How does a binder hold a surface where greasy side chains lie among exposed charges? This site on an L7Ae family ribosomal protein from Clostridia offers a tyrosine, a proline and an alanine to cover, but the glutamates and lysine beside them need water or polar partners. The binder is a nanobody, numbered sequentially along its chain. All structures and binding outcomes here are computed predictions, and none has been measured.

Target sequence: MKPDKVLSLLGLSKKAGKIESGNFCVEKAVKAGKAYLVLIANDASANTKKDIENMCSYYEVPWKFYGDKDSLGTAIGNEYRVCVALTDEGFAKAIEKLL

Starting nanobody: EVQLVESGGGVVQPGRSLRLSCAASGFSISFHYMHWVRQAPGKGLEWIGYIRPLGRTNYNPSLKSLVTISRDDSTNTLYLQMNSLRAEDTAIYYCAKAPRGGGGSTDVGYFDYWGKGTLVTVSS

A model of the two together, with the target as the first chain:
């Protein structure tokens, strides 16, 4: 059995108060310059994926597709989440290295 | 404790190439606009170019054909490749970090951290 290191780091980021989740909060964090990395659920709708990708490209924030809405939500103690934003440089770098 | 340390300067003959390095610590260069700036003797600061977090570069139009900026995220190092060097390229070369939220500003007064610089002398 292999624990998912990315999802584990998302849980730690949540405990540290260094993660935003969901379309609205992620958008606010990206536009405010607080987001260092955005993860998008693989099962997000095509329109949602495109909107988030375009926003991150404009604001120069790296993004990656990872997991699904259920796994992203569960990792941070929530129900389904289409996306999350890492707001701490250290957590973002650690997660980015695993992708 | 953000630090930027430039290296690779020295005396070089006209027409030659030189690659400068900027070792960064205390932050990840992949998340910031990183800049190169130079100051020729008796002159003001001249912006050379930057690399954006997503990897694209922009250059001072007067220098665009002579320089290339790159980075190695695994070593947290920024590079400046200079080609066909001329006497007028003699300068102290600095790397600098822009704060987040400033976008692609090329105003050197905006940069929040600077290296000490490395001297490049182009002399025959």
């Amino acid at each position: 059995m292999k624990p998912d290191k990315v999802l584990s780091l998302l849980g730690l980021s949540k405990k540290a108060g260094k993660i935003e989740s969901g379309n609205f909060c992620v958008e606010k964090a990206v536009k405010a310059g607080k987001a260092y990395l955005v993860l998008i659920a693989n099962d997000a709708s095509a329109n949602t994926k495109k909107d988030i990708e375009n926003m991150c490209s404009y604001y120069e924030v790296p993004w990656k597709f990872y997991g699904d809405k259920d796994s992203l939500g569960t990792a941070i103690g929530n129900e389904y989440r289409v996306c999350v934003a890492l707001t701490d440089e250290g957590f973002a770098k650690a997660i980015e290295k695993l992708l | 404790e953000v630090q930027l340390v430039e290296s690779g300067g020295g005396v070089v003959q006209p027409g030659r190439s030189l690659r400068l390095s900027c070792a960064a610590s205390g932050f990840s260069i992949s998340f910031h606009y990183m800049h190169w700036v130079r100051q020729a003797p008796g002159k003001g600061l001249e912006w050379i170019g930057y690399i954006r977090p997503l990897g694209r570069t922009n250059y001072n139009p007067s220098l665009k054909s002579l320089v290339t900026i790159s980075r190695d995220d695994s070593t947290n190092t920024l590079y400046l490749q200079m080609n066909s060097l001329r006497a007028e390229d003699t300068a102290i070369y600095y790397c600098a970090k822009a704060p987040r939220g400033g976008g692609g500003s090329t105003d050197v007064g905006y940069f929040d951290y600077w290296g000490k610089g490395t001297l490049v002398t182009v002399s025959s």

In the starting model, the binder's CDR1 loop sets F31 against target Y36, P62, E89, A92 and K93, while binder S28 and H32 hydrogen-bond to target E89. Binder Y33 and the CDR2 residues R52, P53 and L54 surround target E60. From CDR3, R100 bonds to the target backbone. Every change below is made in the binder, on the best design so far.

Would F27->R with L54->Y likely compromise the binder's hold? Yes, severely, by prediction. F27 only grazes target E89, but L54 rests on target S57, E60 and P62 and makes a backbone hydrogen bond to that glutamate. The mutant has no reliable placement, so its contacts are unknown. Tyrosine may fit poorly in leucine's place, though either change could be responsible.

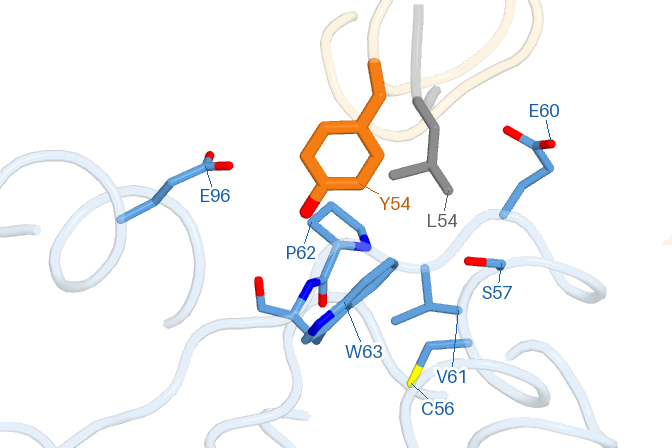
L54->Y overlaid on the earlier pose near target S57, E60 and P62, with the old side chain gray, the new one orange and target residues blue. Throughout, dashed lines are the polar contacts of just the one model drawn; the text follows the consensus of the predictions, so the two can differ.

If the F27->K, F31->W mutant were made, would it lose grip? Yes, its predicted grip loosens greatly. The model no longer settles on a position for the binder. F31 sits closely against the patch around target Y36 and P62, where a larger ring may not fit, but losing the aromatic F27 could also disturb CDR1.

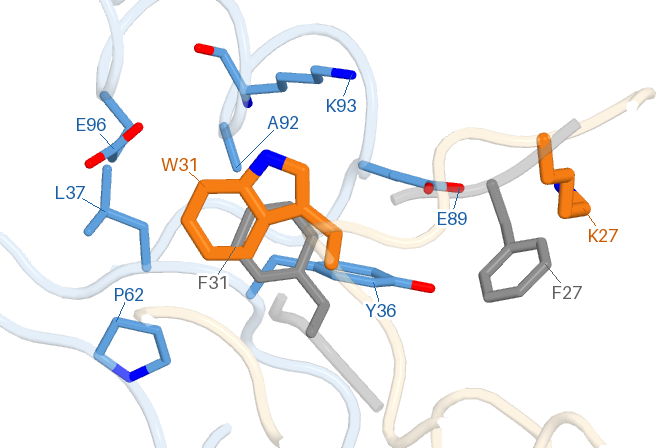
F31->W and F27->K near target Y36, P62, E89 and K93.

Should I prioritize R52->K with P53->K? No, predicted binding falls sharply. Both original residues lean on target E60, and R52 forms a salt bridge with it. Two lysines yield no dependable complex, suggesting that positive charge cannot replace the shape of this loop.

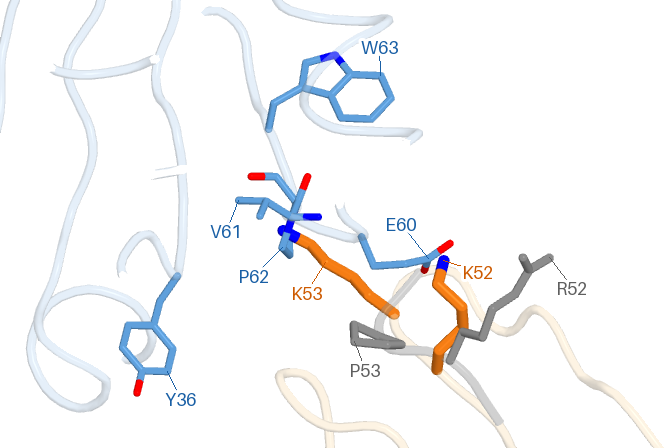
R52->K and P53->K overlaid on the earlier pose near target E60 and P62.

Would H32->K, P53->R and L54->M together weaken the hold? Yes, the expected loss is large. They replace a hydrogen-bond partner of target E89 and two residues touching target E60, leaving the docking uncertain. Long, flexible side chains may cost more in order than they gain by attracting glutamates.

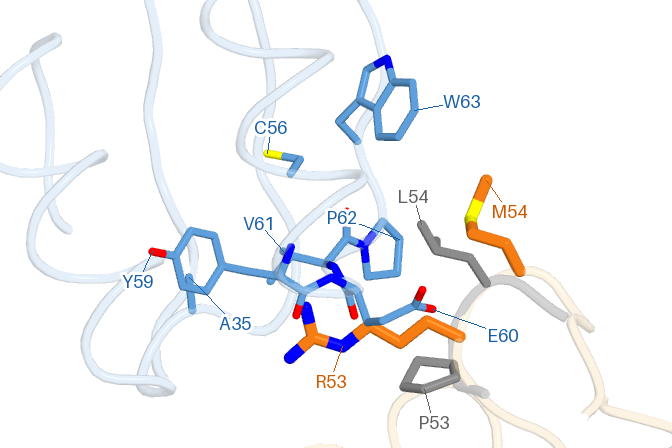
L54->M and P53->R overlaid on the earlier pose near target E60, V61 and P62.

Would a mutant carrying F27->M, R52->H and L54->Y lose grip? Yes, much of its modelled grip goes. No new contacts can be trusted. Histidine is shorter than arginine and mostly neutral, so it is unlikely to reproduce R52's contact with target E60, although the other changes may contribute.

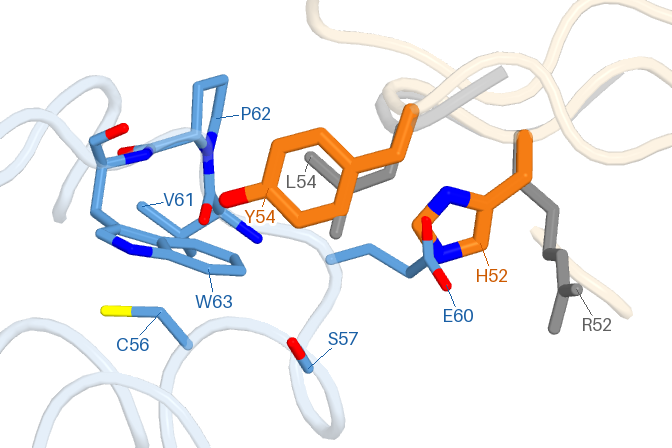
L54->Y and R52->H overlaid on the earlier pose near target S57, E60 and P62.

Should H32->Y with Y33->V be a priority? No, predicted binding falls, though less steeply than in the preceding mutants. H32 bonds to target E89 and Y33 lies against target E60, while their replacements cannot be placed with confidence. Valine may be too short to do the ring's job, but the pair does not isolate that effect.

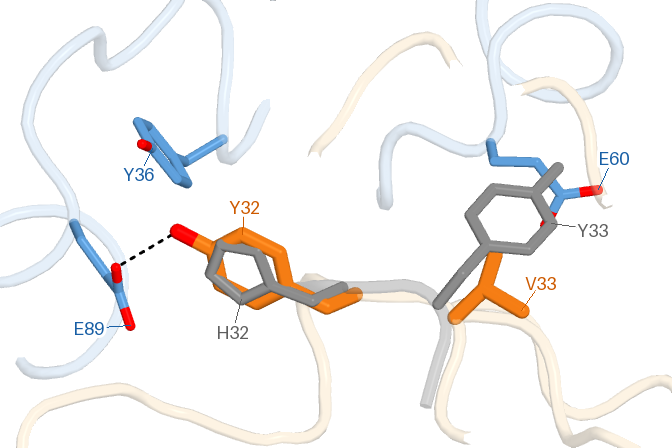
H32->Y and Y33->V near target Y36, E60 and E89.

Would P53->G, R100->V and T106->V compromise the hold? Yes, the computed hold is far weaker. R100 lies against target Y36 and hydrogen-bonds to the backbone of target G33 and A35, which a valine side chain cannot do. Glycine may also slacken the loop beside target E60, whereas T106 has no lasting contact to lose. The mutant's position is unresolved.

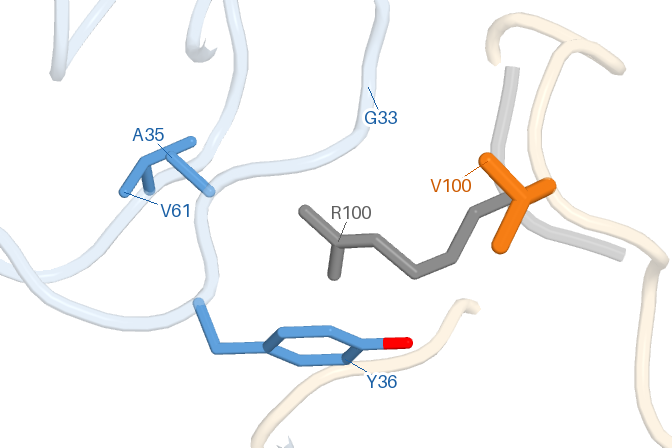
R100->V overlaid on the earlier pose near target G33, A35 and Y36.

If F111->L were made alone, would the grip loosen? Yes, markedly, according to the model. F111 makes no consistent contact with the target, so contacts do not explain why the mutant lacks a clear binding mode. The ring may support the shape of CDR3.

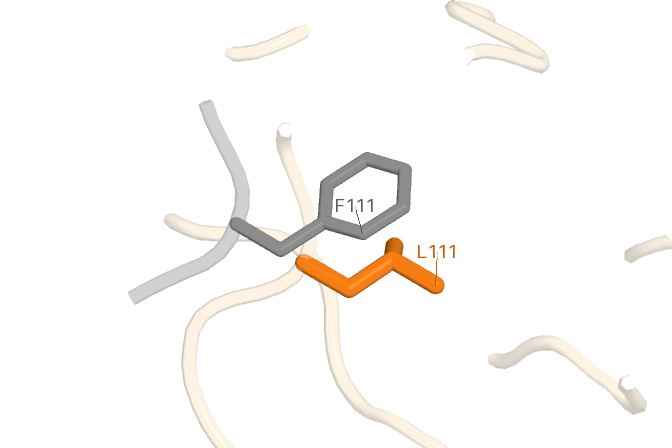
F111->L, with no target residue close enough to draw.

Should I put L54->N forward for making? No, expected binding drops steeply. Leucine covers target S57, E60 and P62, and with asparagine no convincing complex emerges. Since asparagine retains the backbone groups for hydrogen bonding, this single change points to the importance of leucine's nonpolar side chain.

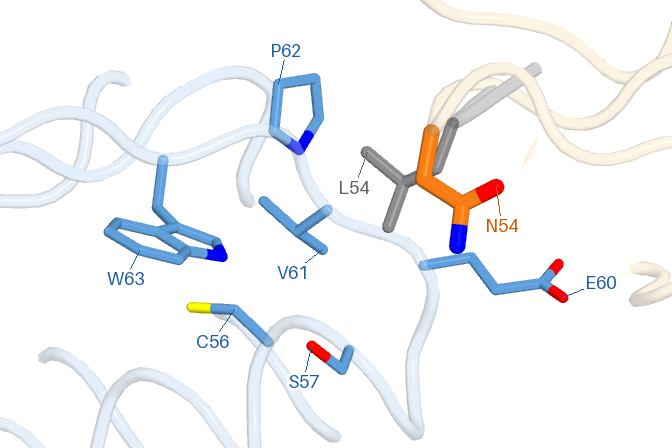
L54->N near target S57, E60 and P62.

Would R56->S likely compromise the hold? Unlikely; the predicted hold tightens, and the change is carried forward. R56 has no steady partner on the target, and S56 just brushes target E60. Meanwhile binder R52 loses its salt bridge to that glutamate but stays against it, so the bridge appears dispensable. These contacts do not readily explain the gain, which may come from relieving crowding or charge repulsion within CDR2.

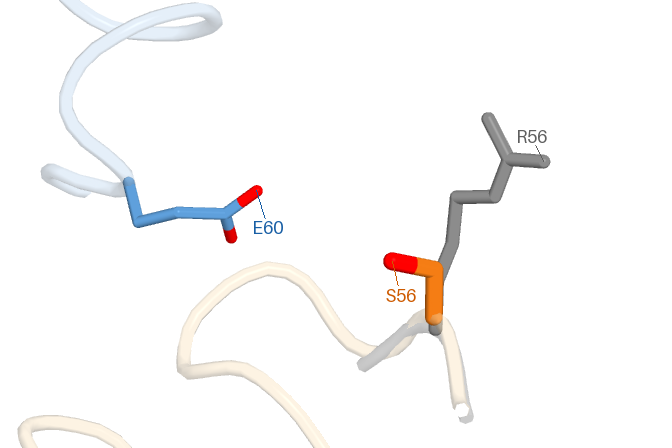
R56->S near target E60.

Would adding R52->T and R100->T cost the binder its grip? Yes, the modelled grip is far looser than with R56->S alone. The arginines reach target E60 and the region of target G33, A35 and Y36, respectively. Threonine is probably too short for these jobs, though the uncertain docking cannot show which matters more.

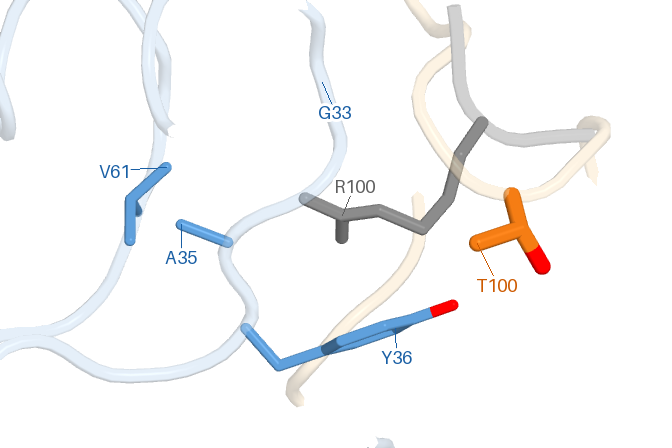
R100->T overlaid on the earlier pose near target G33, A35 and Y36.

Should I prioritize S28->R with L54->R? No, computed binding is much poorer. S28 makes a backbone hydrogen bond to target E89 and touches target K93, which could repel an arginine. The other arginine brings charge to where leucine meets target P62. Both explanations are inferences, as the mutant has no dependable pose.

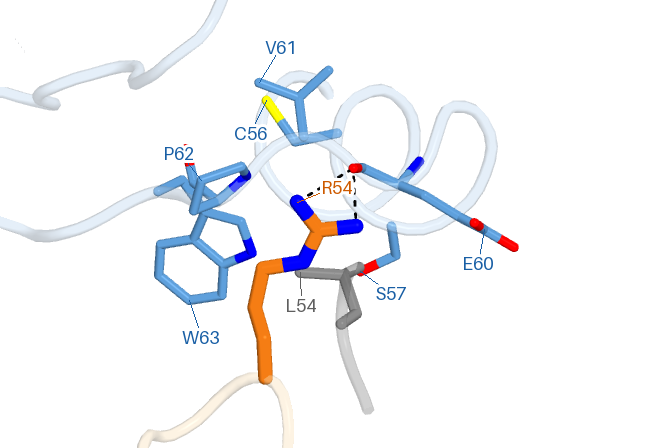
L54->R near target S57, E60 and P62.

Would S28->N, F31->W and R52->K weaken the hold? Yes, by a wide predicted margin. They alter residues touching both target E89 and target E60, and the binder's placement becomes unclear. Tryptophan at 31 and lysine at 52 each appear in a second losing mutant, but neither is tested alone.

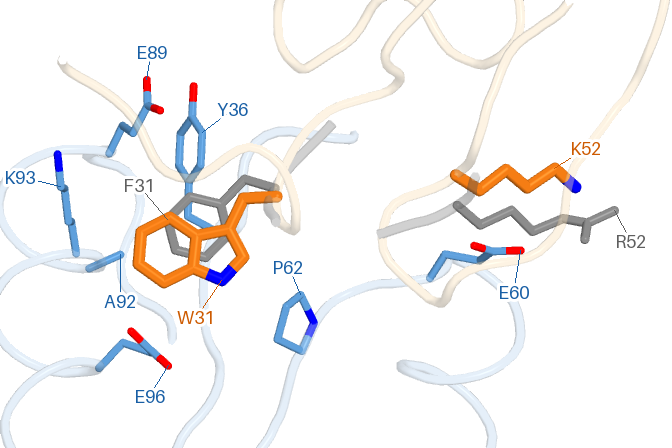
F31->W and R52->K near target Y36, E60, P62 and K93.

If L54->A were made, would it lose grip? Yes, a great deal, by prediction. Alanine keeps only a methyl group where leucine spans target S57, E60 and P62, and no firm arrangement is found. Taken with the asparagine result, this suggests that the position needs bulk as well as nonpolar character.

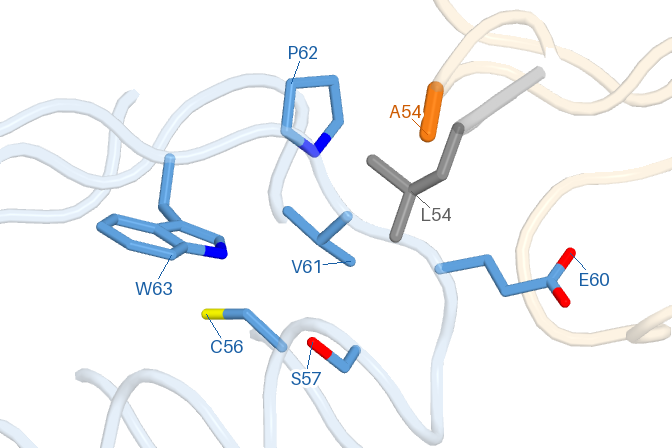
L54->A near target S57, E60 and P62.

Does the combination of F27->H, S30->V and L54->M deserve priority? No, predicted binding falls a long way. F27 skims target E89 and S30 skims target P62, K93 and E96, so L54 has the firmest contacts at stake. Methionine may imitate branched leucine poorly, but without a trustworthy complex the CDR1 changes remain suspects too.

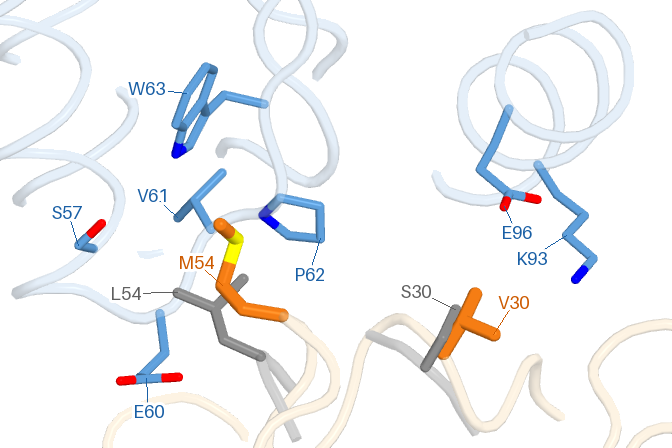
L54->M and S30->V near target E60, P62, K93 and E96.

Would H32->Y with G102->R compromise the hold? Unlikely; the hold is expected to tighten, and both join R56->S in the best design so far. Y32 touches and hydrogen-bonds to target E89, just as H32 does, and neither G102 nor R102 keeps a target contact. Tyrosine may fit the glutamate better, or replacing glycine may steady CDR3, so the credit cannot be assigned. The result does make Y33->V the likelier cause of the earlier loss involving H32->Y.

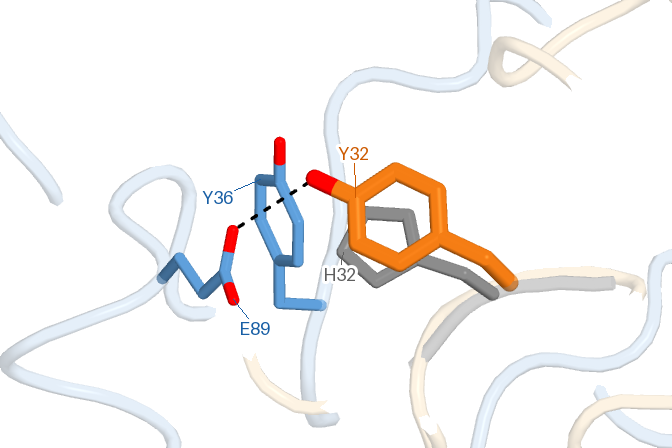
H32->Y near target Y36 and E89.

Would a mutant adding F31->V and R52->F lose grip? Yes, its computed grip slackens drastically. Valine probably cannot span the patch from target Y36 to K93 as F31 does, and phenylalanine offers target E60 no polar partner. Where either new side chain would sit is unresolved.

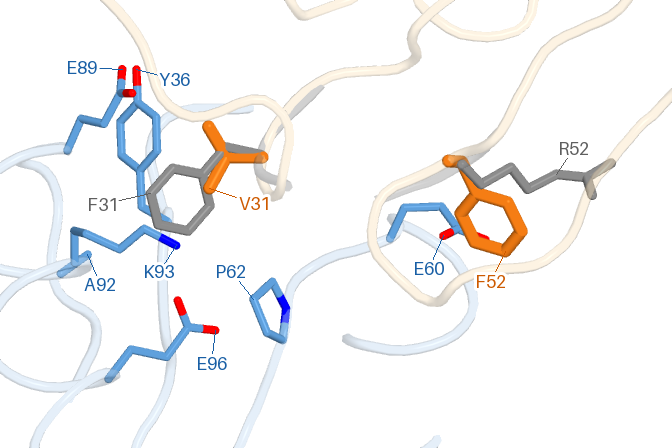
F31->V and R52->F overlaid on the earlier pose near target Y36, E60, P62 and K93.

Should I prioritize F31->Y, N58->D and Y110->A together? Yes, predicted binding rises, and all three are kept. Y31 preserves the ring's contacts with target Y36, P62, E89, A92 and K93, and adds hydrogen bonds to target E96 and the backbone of target K93. Binder positions 58 and 110 have no regular target contact before or after. The new hydroxyl is a plausible source of the gain, but no mutant isolates it.

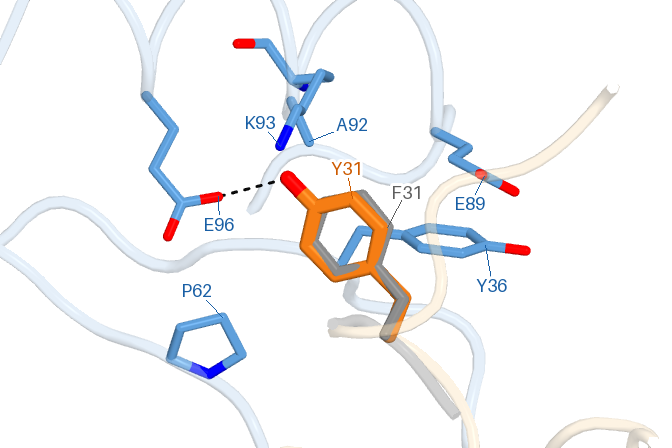
F31->Y near target Y36, P62, E89, A92, K93 and E96.

The best design overall carries F31->Y, H32->Y, R56->S, N58->D, G102->R and Y110->A. It is predicted to bind far better than the starting nanobody, with moderate confidence in the modelled interface.

Final nanobody: EVQLVESGGGVVQPGRSLRLSCAASGFSISYYYMHWVRQAPGKGLEWIGYIRPLGSTDYNPSLKSLVTISRDDSTNTLYLQMNSLRAEDTAIYYCAKAPRGRGGSTDVGAFDYWGKGTLVTVSS

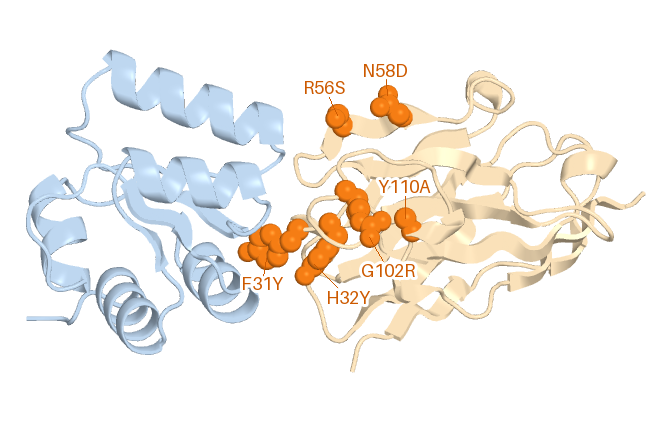
The whole final complex, with the target pale blue, the binder pale orange and side chains that differ from the start as orange spheres.

What does this target want from a binder? The predictions favor rings that cover its nonpolar patch while offering hydrogen bonds to the polar rim. Binder Y31 lies across target Y36, P62 and A92 and reaches target E96, binder Y32 bonds to target Y36 and E89 in the final model, and the small S28 keeps its backbone bond to target E89. Around target E60, they favor keeping binder Y33, R52, P53 and especially the bulky, nonpolar L54, with serine rather than arginine at 56. In CDR3, they favor the long R100 reaching the target backbone, and phenylalanine at 111 despite its lack of steady contact.

The clearest things to avoid are a small or polar residue at binder position 54 and leucine at 111. Tryptophan or valine at 31, short side chains at 33 or 100, and replacements for F27, R52 or P53 are also disfavored, though only on the evidence of combined changes. Despite the site's glutamates, every mutant that puts a new lysine or arginine at a contacting position is predicted to bind far worse.